# Fitting a minibinder to peptidoglycan-associated lipoprotein

A site that mixes oily and charged side chains poses a double problem: a binder must cover the nonpolar surface while compensating any polar groups it takes away from water. A 68-residue minibinder faced such a site on peptidoglycan-associated lipoprotein from Alphaproteobacteria. All structures and binding effects described here were computed predictions, not experimental findings.

Target sequence: MLEKINGAKYWALIGAALLLSACANSNTGAVPETPTDPVVDTQEDVISQPTEDVTTEPMMEDPDTQSSLDAAADAALVYFGYDRYDLSSDARSGLQAQASWLQAHSSVKVTVEGHCDERGTREYNLALGDRRANSVKNYLVALGVDPSRIHTVSYGKERPVVTGTGESSWSMNRRGYTRVN

Starting binder sequence: SEEELRQTLMILKMALERILDSRKLGKSKSEIAAIIKRYGIPDYIVYQIVNMSNERLRRTIRIVEALL

Predicted starting complex, target first:
């Protein structure tokens, strides 16, 4: 028997609380899971690319496309504070430049990568990176970019640009990066 | 520990917010569940929260925020 105090205990308590609140009155409507997806096998996120146009596309292979975005929008990077996923005013300004560039290059699709510094668990940073990438995507969409052109991925803390401890390294790793596909 | 609880609650909050954002973009329930599972949330929690109404999601977020 594991120690009764481990991470799983908190999830069990959370689950019980959610169930009790559902059972109070109109229980069950809450469990209409009648075969939402009986075939819900491993659904990899690789489906984040809705098509297979990964083949060499006319302009997606051009490194000048990424360089063009980089030049227009401060290297296609935005930065975040510790444990934060909201966009600063500097980040919003940079994303306005990215959105304008994307609108001028209407055939381009991008992937927004969310990244974190080394602190915290792998799981926590994976979630935080996903929220960061989504904050960027949501803002670009609010500025008029078609959501189908923007994919997101979280690398958590697994892809640092600089290794080391201290704010000088951590601040560079807390980033969203817009990569041309 | 208290830090473990805080991180668990933060992961839950981020997952609840992600569901709301994903629904606004028209993602399917199975797509959303796949995303949330990558947060390390147990399947029984994932199924509970991806089936919640937007109103219940927002209420749950407020409750989690009050615990943080």
């Amino acid at each position: 028997m594991l120690e009764k105090i481990n991470g799983a205990k908190y999830w069990a308590l959370i689950g019980a609380a959610l169930l009790l609140s559902a059972c109070a009155n109109s229980n069950t409507g809450a469990v209409p899971e009648t075969p939402t997806d009986p075939v819900v096998d491993t659904q990899e996120d690789v489906i984040s690319q809705p098509t297979e146009d990964v083949t060499t596309e006319p302009m997606m292979e051009d490194p000048d496309t990424q360089s063009s975005l980089d030049a227009a929008a401060d290297a296609a990077l935005v930065y975040f504070g510790y444990d934060r996923y909201d966009l600063s005013s500097d980040a919003r300004s940079g994303l306005q430049a990215q959105a304008s560039w994307l609108q001028a290059h209407s055939s381009v699709k991008v992937t927004v990568e969310g990244h974190c510094d080394e602190r915290g668990t792998r799981e926590y940073n994976l979630a935080l990176g996903d929220r960061r990438a989504n904050s960027v995507k949501n803002y670009l969409v609010a500025l008029g970019v078609d959501p189908s052109r923007i994919h997101t991925v979280s690398y958590g803390k697994e892809r640092p640009v600089v290794t080391g401890t201290g704010e000088s390294s951590w601040s560079m790793n807390r980033r969203g990066y817009t990569r041309v596909n | 520990s208290e830090e473990e609880l805080r991180q668990t609650l933060m992961i839950l909050k981020m997952a609840l917010e992600r569901i709301l954002d994903s629904r606004k973009l028209g993602k399917s329930k199975s797509e959303i569940a796949a995303i949330i599972k990558r947060y390390g949330i147990p399947d029984y929690i994932v199924y509970q929260i991806v089936n919640m109404s937007n109103e219940r999601l927002r209420r749950t977020i407020r409750i989690v925020e009050a615990l943080l």

In the starting model, the binder's first helix lay against two target regions. One was largely nonpolar and included Tyr10, Trp11 and Ile14. The other set Tyr124 and Ala127 beside the charged Asp130 and Arg131. Each candidate was built on, and compared with, the best design so far, called the template.

## 1. Methionine 10 to tryptophan, aspartate 21 to threonine

Frankly, this double mutant looked like a large step backward in predicted binding. In the template, Met10 rested against target Tyr124, while Asp21 formed a salt bridge with target Arg131 and a hydrogen bond with target Asn138. The candidate could not be placed reliably on the target. Added bulk, lost charge or both may have been responsible, and neither substitution was kept.

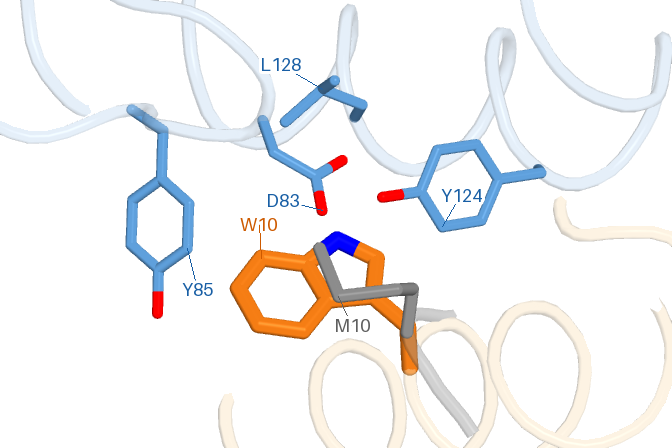
Binder methionine 10 to tryptophan near target Tyr85, Tyr124 and Leu128, with the old side chain gray, the new one orange and target residues blue. Here and below, any dashes link polar atoms that lie close in one sampled model; the description keeps to bonds found in a majority of the models.

## 2. Serine 30 to glutamate, arginine 38 to glycine

The binder bearing these substitutions was predicted to engage the target about as tightly as the template did. In its second helix, Ser30 had only grazed target Asp37, and Glu30 found no lasting partner. Position 38 brushed target Leu126 as either arginine or glycine. Little seemed to depend on these marginal contacts, and the template stayed.

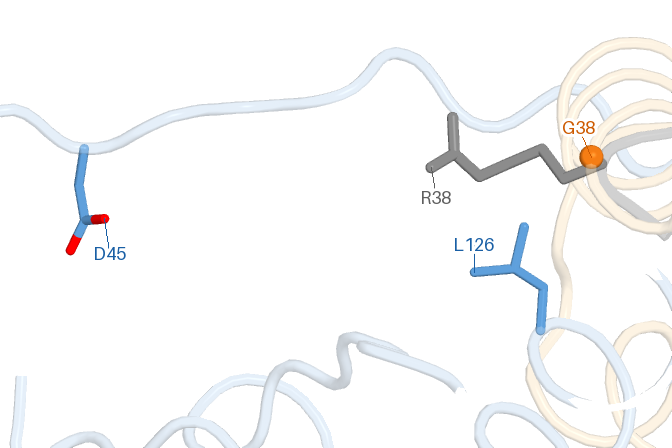
Binder arginine 38 to glycine, with target Asp45 and Leu126.

## 3. Lysine 27 to methionine

Relative to the template, methionine 27 made the modelled interaction neither stronger nor weaker. Lys27, in a binder loop, lay near the like charge of target Lys137, whereas methionine made no persistent contact. Removing a possible repulsion brought no evident benefit, so the template was unchanged.

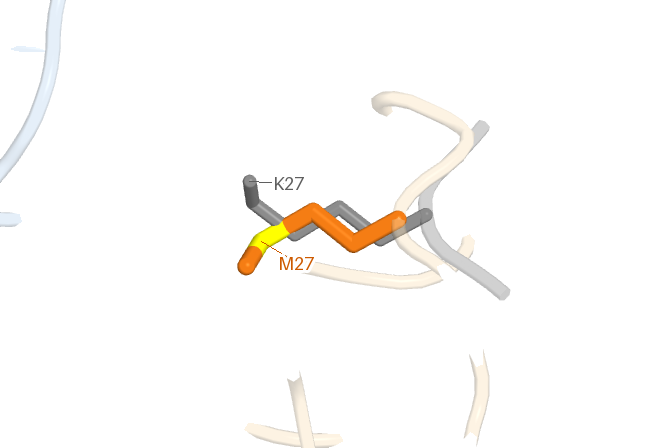
Binder lysine 27 to methionine, with no target residue near enough to draw.

## 4. Leucine 25 to glutamine

With glutamine at position 25, predicted binding held. Leu25, at the end of the binder's first helix, had leaned on target Lys137 and Pro147. Glutamine instead hydrogen-bonded to target Asn134 and Asn138. This apparently even trade of packing for polar contacts was not adopted.

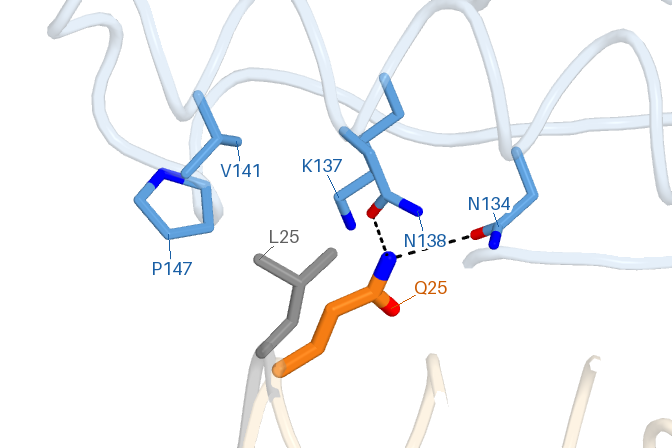
Binder leucine 25 to glutamine among target Asn134, Lys137, Asn138 and Pro147.

## 5. Isoleucine 35 to leucine

Leucine 35, compared with the template, was predicted to preserve affinity. The isoleucine in the binder's second helix scarcely reached target Asp130, and leucine had no stable contact. Moving a methyl branch at the edge of the interface probably mattered little, and isoleucine remained.

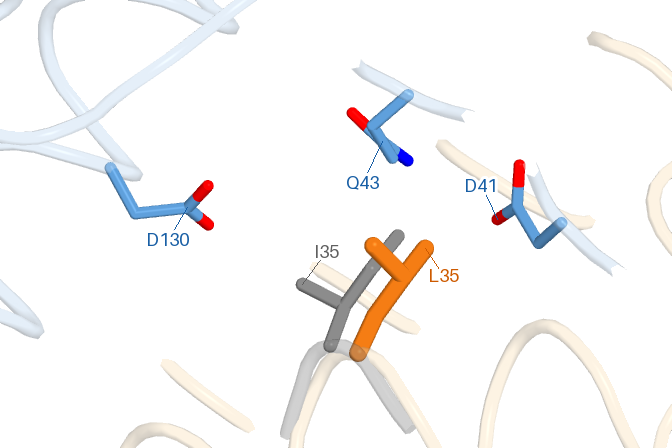
Binder isoleucine 35 to leucine, with target Asp41, Gln43 and Asp130.

## 6. Lysine 29 to glutamine

The glutamine 29 variant was computed to be about as good a binder as the template. Lys29, in the binder's second helix, had skimmed target Thr36. Glutamine lay against target Pro35 and made a backbone hydrogen bond to target Asp37. The added contacts brought no clear advantage, and the substitution was set aside.

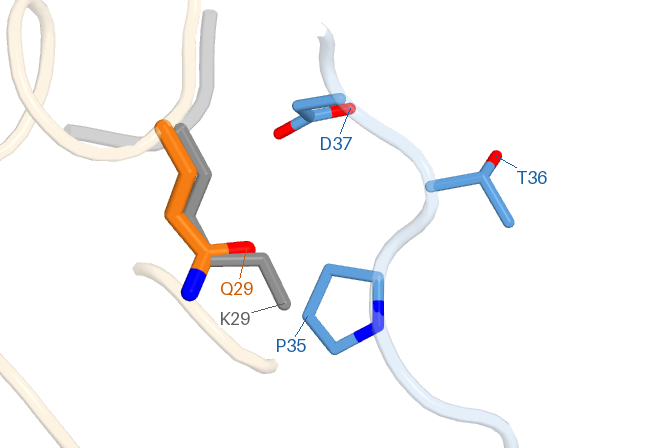
Binder lysine 29 to glutamine beside target Pro35, Thr36 and Asp37.

## 7. Arginine 18 to lysine

The lysine 18 mutant honestly looked like a step backward in the predictions. From the binder's first helix, Arg18 had formed a salt bridge with target Asp130 and pressed against both that residue and Asn134. Lysine kept the bridge but lost the packing, and the binder shifted. This suggested that arginine's broad, flat end supplied something that charge alone could not. Arginine stayed.

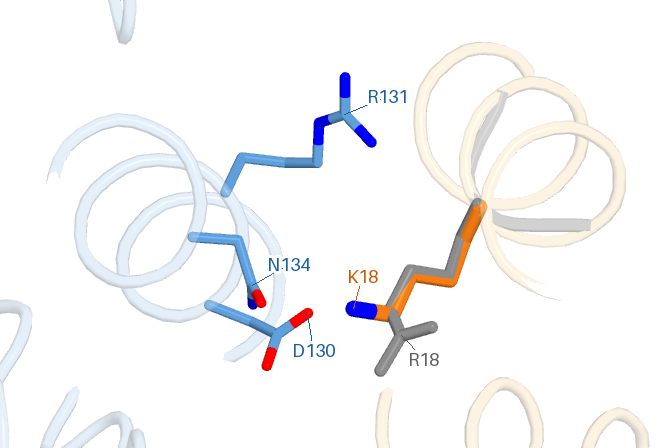
Binder arginine 18 to lysine near target Asp130, Arg131 and Asn134, with the old binder laid onto the new pose.

## 8. Tyrosine 39 to tryptophan

The binder bearing tryptophan 39 was predicted to engage the target more tightly than the template did. Tyr39, in its second helix, had covered target Ala127 and Asp130 and hydrogen-bonded to the latter. Tryptophan gave up that bond in this model but extended the packing to target Leu126. Its larger ring system plausibly buried more of the target helix. This candidate became the template.

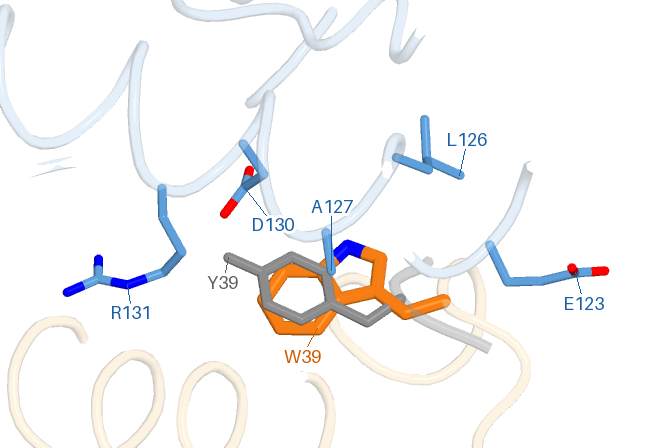
Binder tyrosine 39 to tryptophan beside target Leu126, Ala127 and Asp130.

## 9. Leucine 25 to glutamine

Relative to the Trp39 template, glutamine 25 left the computed interaction about as strong as before. Binder Leu25 had no steady partner in this setting, while glutamine hydrogen-bonded to target Asn134 and rested on target Lys137. The new bond may only have repaid the cost of taking an amide out of water. Leucine was retained.

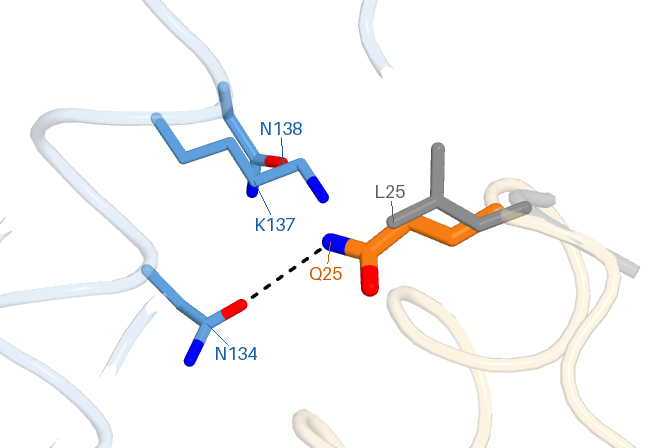
Binder leucine 25 to glutamine near target Asn134, Lys137 and Asn138, with the old binder superimposed on the new pose.

## 10. Isoleucine 45 to valine

When valine replaced isoleucine 45, modelled binding held. In the binder's third helix, isoleucine had touched target Trp11 and Ile14. The shorter valine kept only Trp11, and the pose moved. The site seemed to tolerate a smaller nonpolar group, but the template stayed as it was.

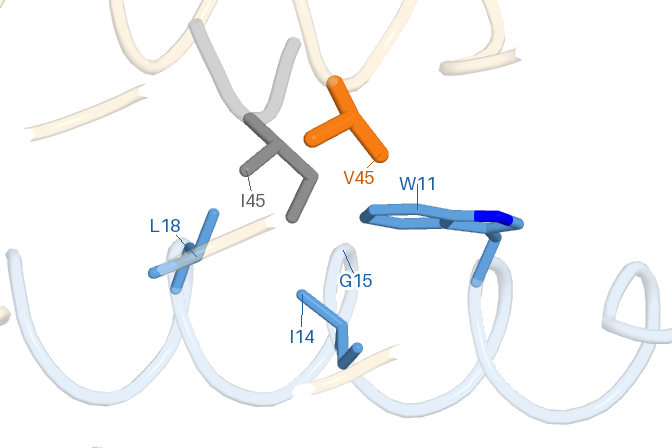
Binder isoleucine 45 to valine, with target Trp11, Ile14, Gly15 and Leu18.

## 11. Lysine 27 to methionine

Methionine 27, compared with the Trp39 template, was predicted to enhance affinity. Neither side chain at this binder loop position made a sustained contact with the target, so the contacts did not explain the gain. The same substitution had been neutral in candidate 3, a reminder that an outcome can vary with the surrounding design. The template now carried Met27 and Trp39.

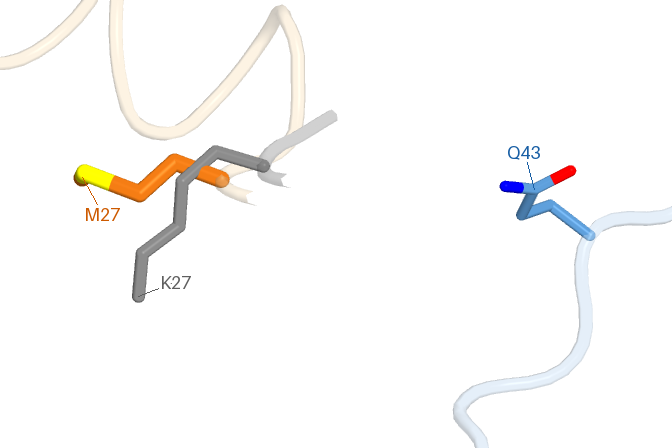
Binder lysine 27 to methionine, with target Gln43.

## 12. Tryptophan 39 to phenylalanine, arginine 59 to lysine

This variant was predicted to be a worse binder than the template. Like tryptophan, Phe39 met target Leu126, Ala127 and Asp130, though with a smaller ring. In the binder's fourth helix, Lys59 lost arginine's faint contact with target Asn25. Reduced burial at position 39 was a plausible cause, but the two effects could not be separated. Both substitutions were dropped.

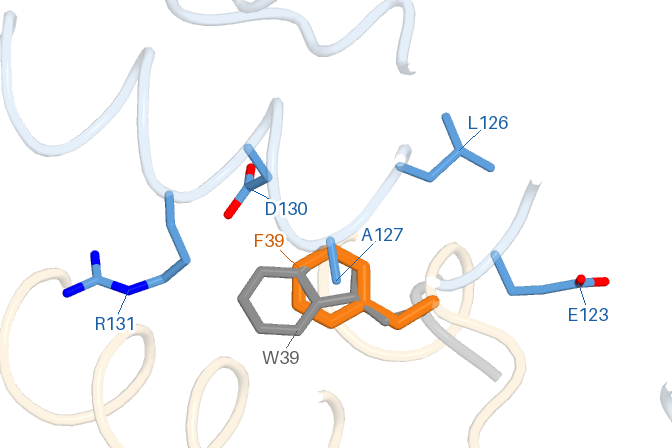
Binder tryptophan 39 to phenylalanine beside target Leu126, Ala127 and Asp130.

## 13. Serine 22 to aspartate, glutamine 48 to methionine

In predicted binding, this mutant looked like a setback. Ser22, in the binder's first helix, had no regular partner, and aspartate only grazed target Asn134. In the third helix, Gln48 had touched target Leu19, while methionine also reached Gly15 and Leu18.

Elsewhere, binder Gln7 and Ile11 gained contacts, but Arg18, Leu25 and Trp39 lost packing against target Asp130, Pro147 and Leu126, respectively. Those losses may have outweighed the gains. The pair was not kept.

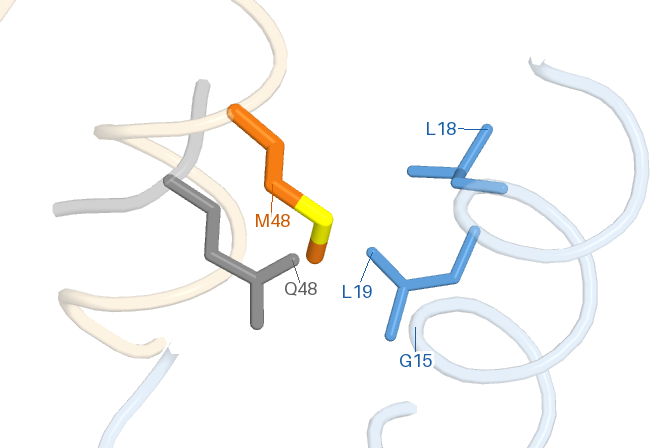
Binder glutamine 48 to methionine near target Gly15, Leu18 and Leu19.

## 14. Aspartate 21 to leucine, glutamine 48 to histidine

The binder bearing this pair was expected to engage the target less tightly than the template did. Its Asp21 had made a salt bridge with target Arg131 and hydrogen bonds with Asn134 and Asn138, whereas leucine merely lay against those asparagines. Binder His48 touched target Leu18 instead of Leu19, and nearby Tyr44, Ile45 and Met52 lost or exchanged contacts.

As in candidate 1, removing aspartate may have been costly, but a second substitution again clouded the cause. The template stood.

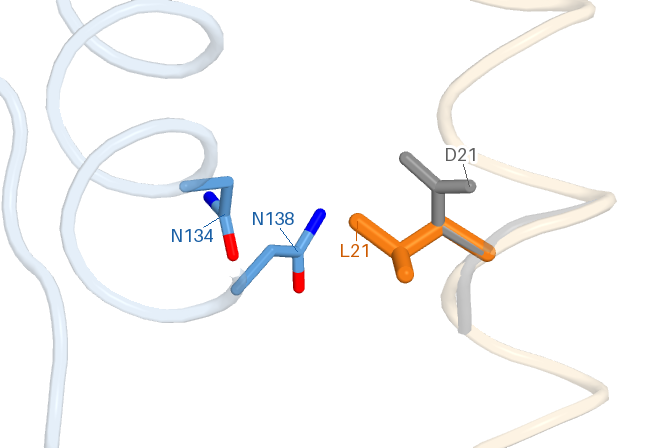
Binder aspartate 21 to leucine near target Asn134 and Asn138, with the old binder laid onto the new pose.

## 15. Glutamine 7 to glutamate, arginine 18 to tyrosine

Relative to the template, these first-helix substitutions made the predicted interaction stronger. Glu7 kept glutamine's packing against target Tyr124 and also settled against target Thr121, hydrogen-bonding to its backbone and side chain, a role well suited to a carboxylate. Tyr18 gave up arginine's salt bridge to target Asp130 and lay against target Arg131 and Asn134.

Binder Ser22 gained a hydrogen bond to target Asn138 as Asp21 lost its own, and binder Glu17 lost its bridge to target Arg131. Together with candidate 7, the result suggested that a flat surface mattered more than charge at position 18, although Glu7 could also have supplied the gain. Both entered the template.

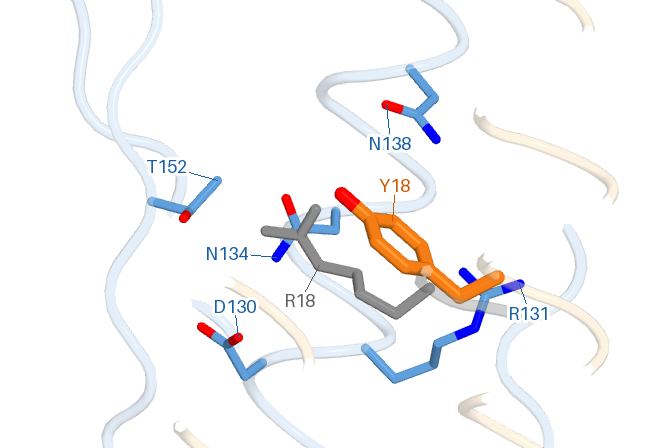
Binder arginine 18 to tyrosine among target Asp130, Arg131, Asn134 and Asn138.

## 16. Leucine 12 to phenylalanine, tryptophan 39 to tyrosine

With these two substitutions, computed binding worsened. In the binder's first helix, Phe12 kept leucine's contacts with target Trp11 and Ile14 and added Leu18. Trp39 in this template touched target Ala127, Asp130 and Arg131 and hydrogen-bonded to Asp130. Tyrosine preserved the bond but exchanged Arg131 for Leu126.

Among other rearrangements, binder Arg6 lost a salt bridge to target Asp83, and Glu7 lost its bond to the backbone of target Thr121. The result agreed with the preference for tryptophan in candidate 8, though Phe12 may have contributed. Neither substitution was kept.

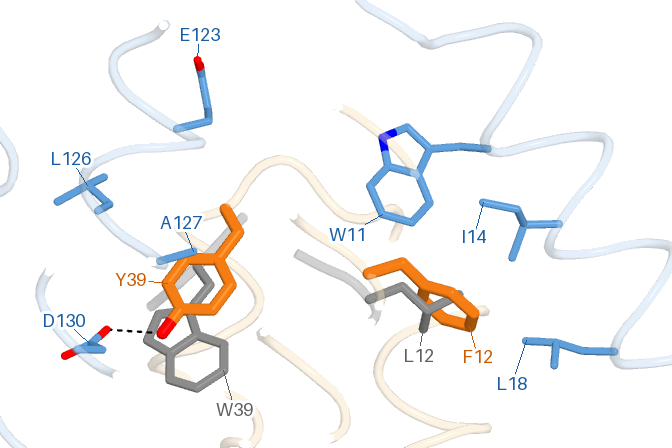
Binder tryptophan 39 to tyrosine and leucine 12 to phenylalanine, with target Trp11, Ile14, Leu18, Leu126, Ala127 and Asp130.

## What the predictions favored

The best design was candidate 15, which carried Glu7, Tyr18, Met27 and Trp39. It was predicted to bind far better than the starting design, and its interface was modelled with confidence.

Final binder sequence: SEEELRETLMILKMALEYILDSRKLGMSKSEIAAIIKRWGIPDYIVYQIVNMSNERLRRTIRIVEALL

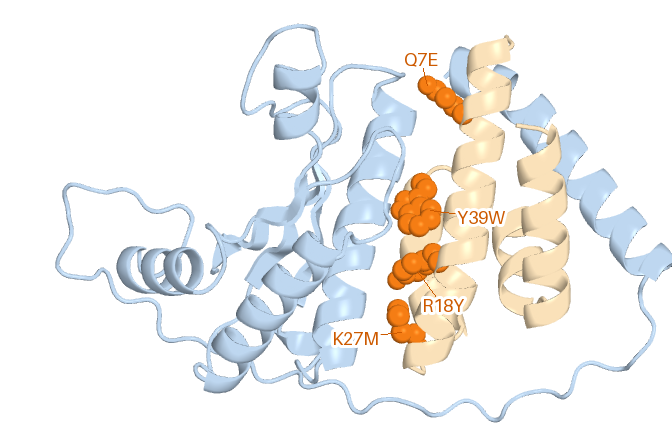
The whole final complex, with the target pale blue, the binder pale orange and side chains that differ from the start as orange spheres.

The favored design covered the target's nonpolar stretch around Trp11, Ile14 and Leu18 with binder Ile11, Leu12, Ile41, Pro42, Ile45 and Met52. Binder Met10 and Met14 covered the patch around target Tyr85, Tyr124 and Leu128. Most of these positions were never varied alone, so their importance was inferred from contacts.

Along the target helix bearing Asp130 and Arg131, the predictions favored broad, flat binder side chains: most clearly tryptophan at 39, and arginine or tyrosine at 18. Tyrosine was tested only alongside glutamate at 7, a hydrogen-bond acceptor for target Thr121. Aspartate at 21, facing target Arg131, appeared worth preserving, and methionine at 27 helped in the Trp39 design for no visible reason.

The predictions argued against lysine at 18 and smaller rings at 39 and, less certainly, against tryptophan at 10 or replacing Asp21 or Gln48. Extra hydrogen bonds from binder positions 25 and 29 earned no clear gain. Overall, they favored a binder that laid large, flat side chains along the target's charged helix while keeping an acidic partner beside target Arg131.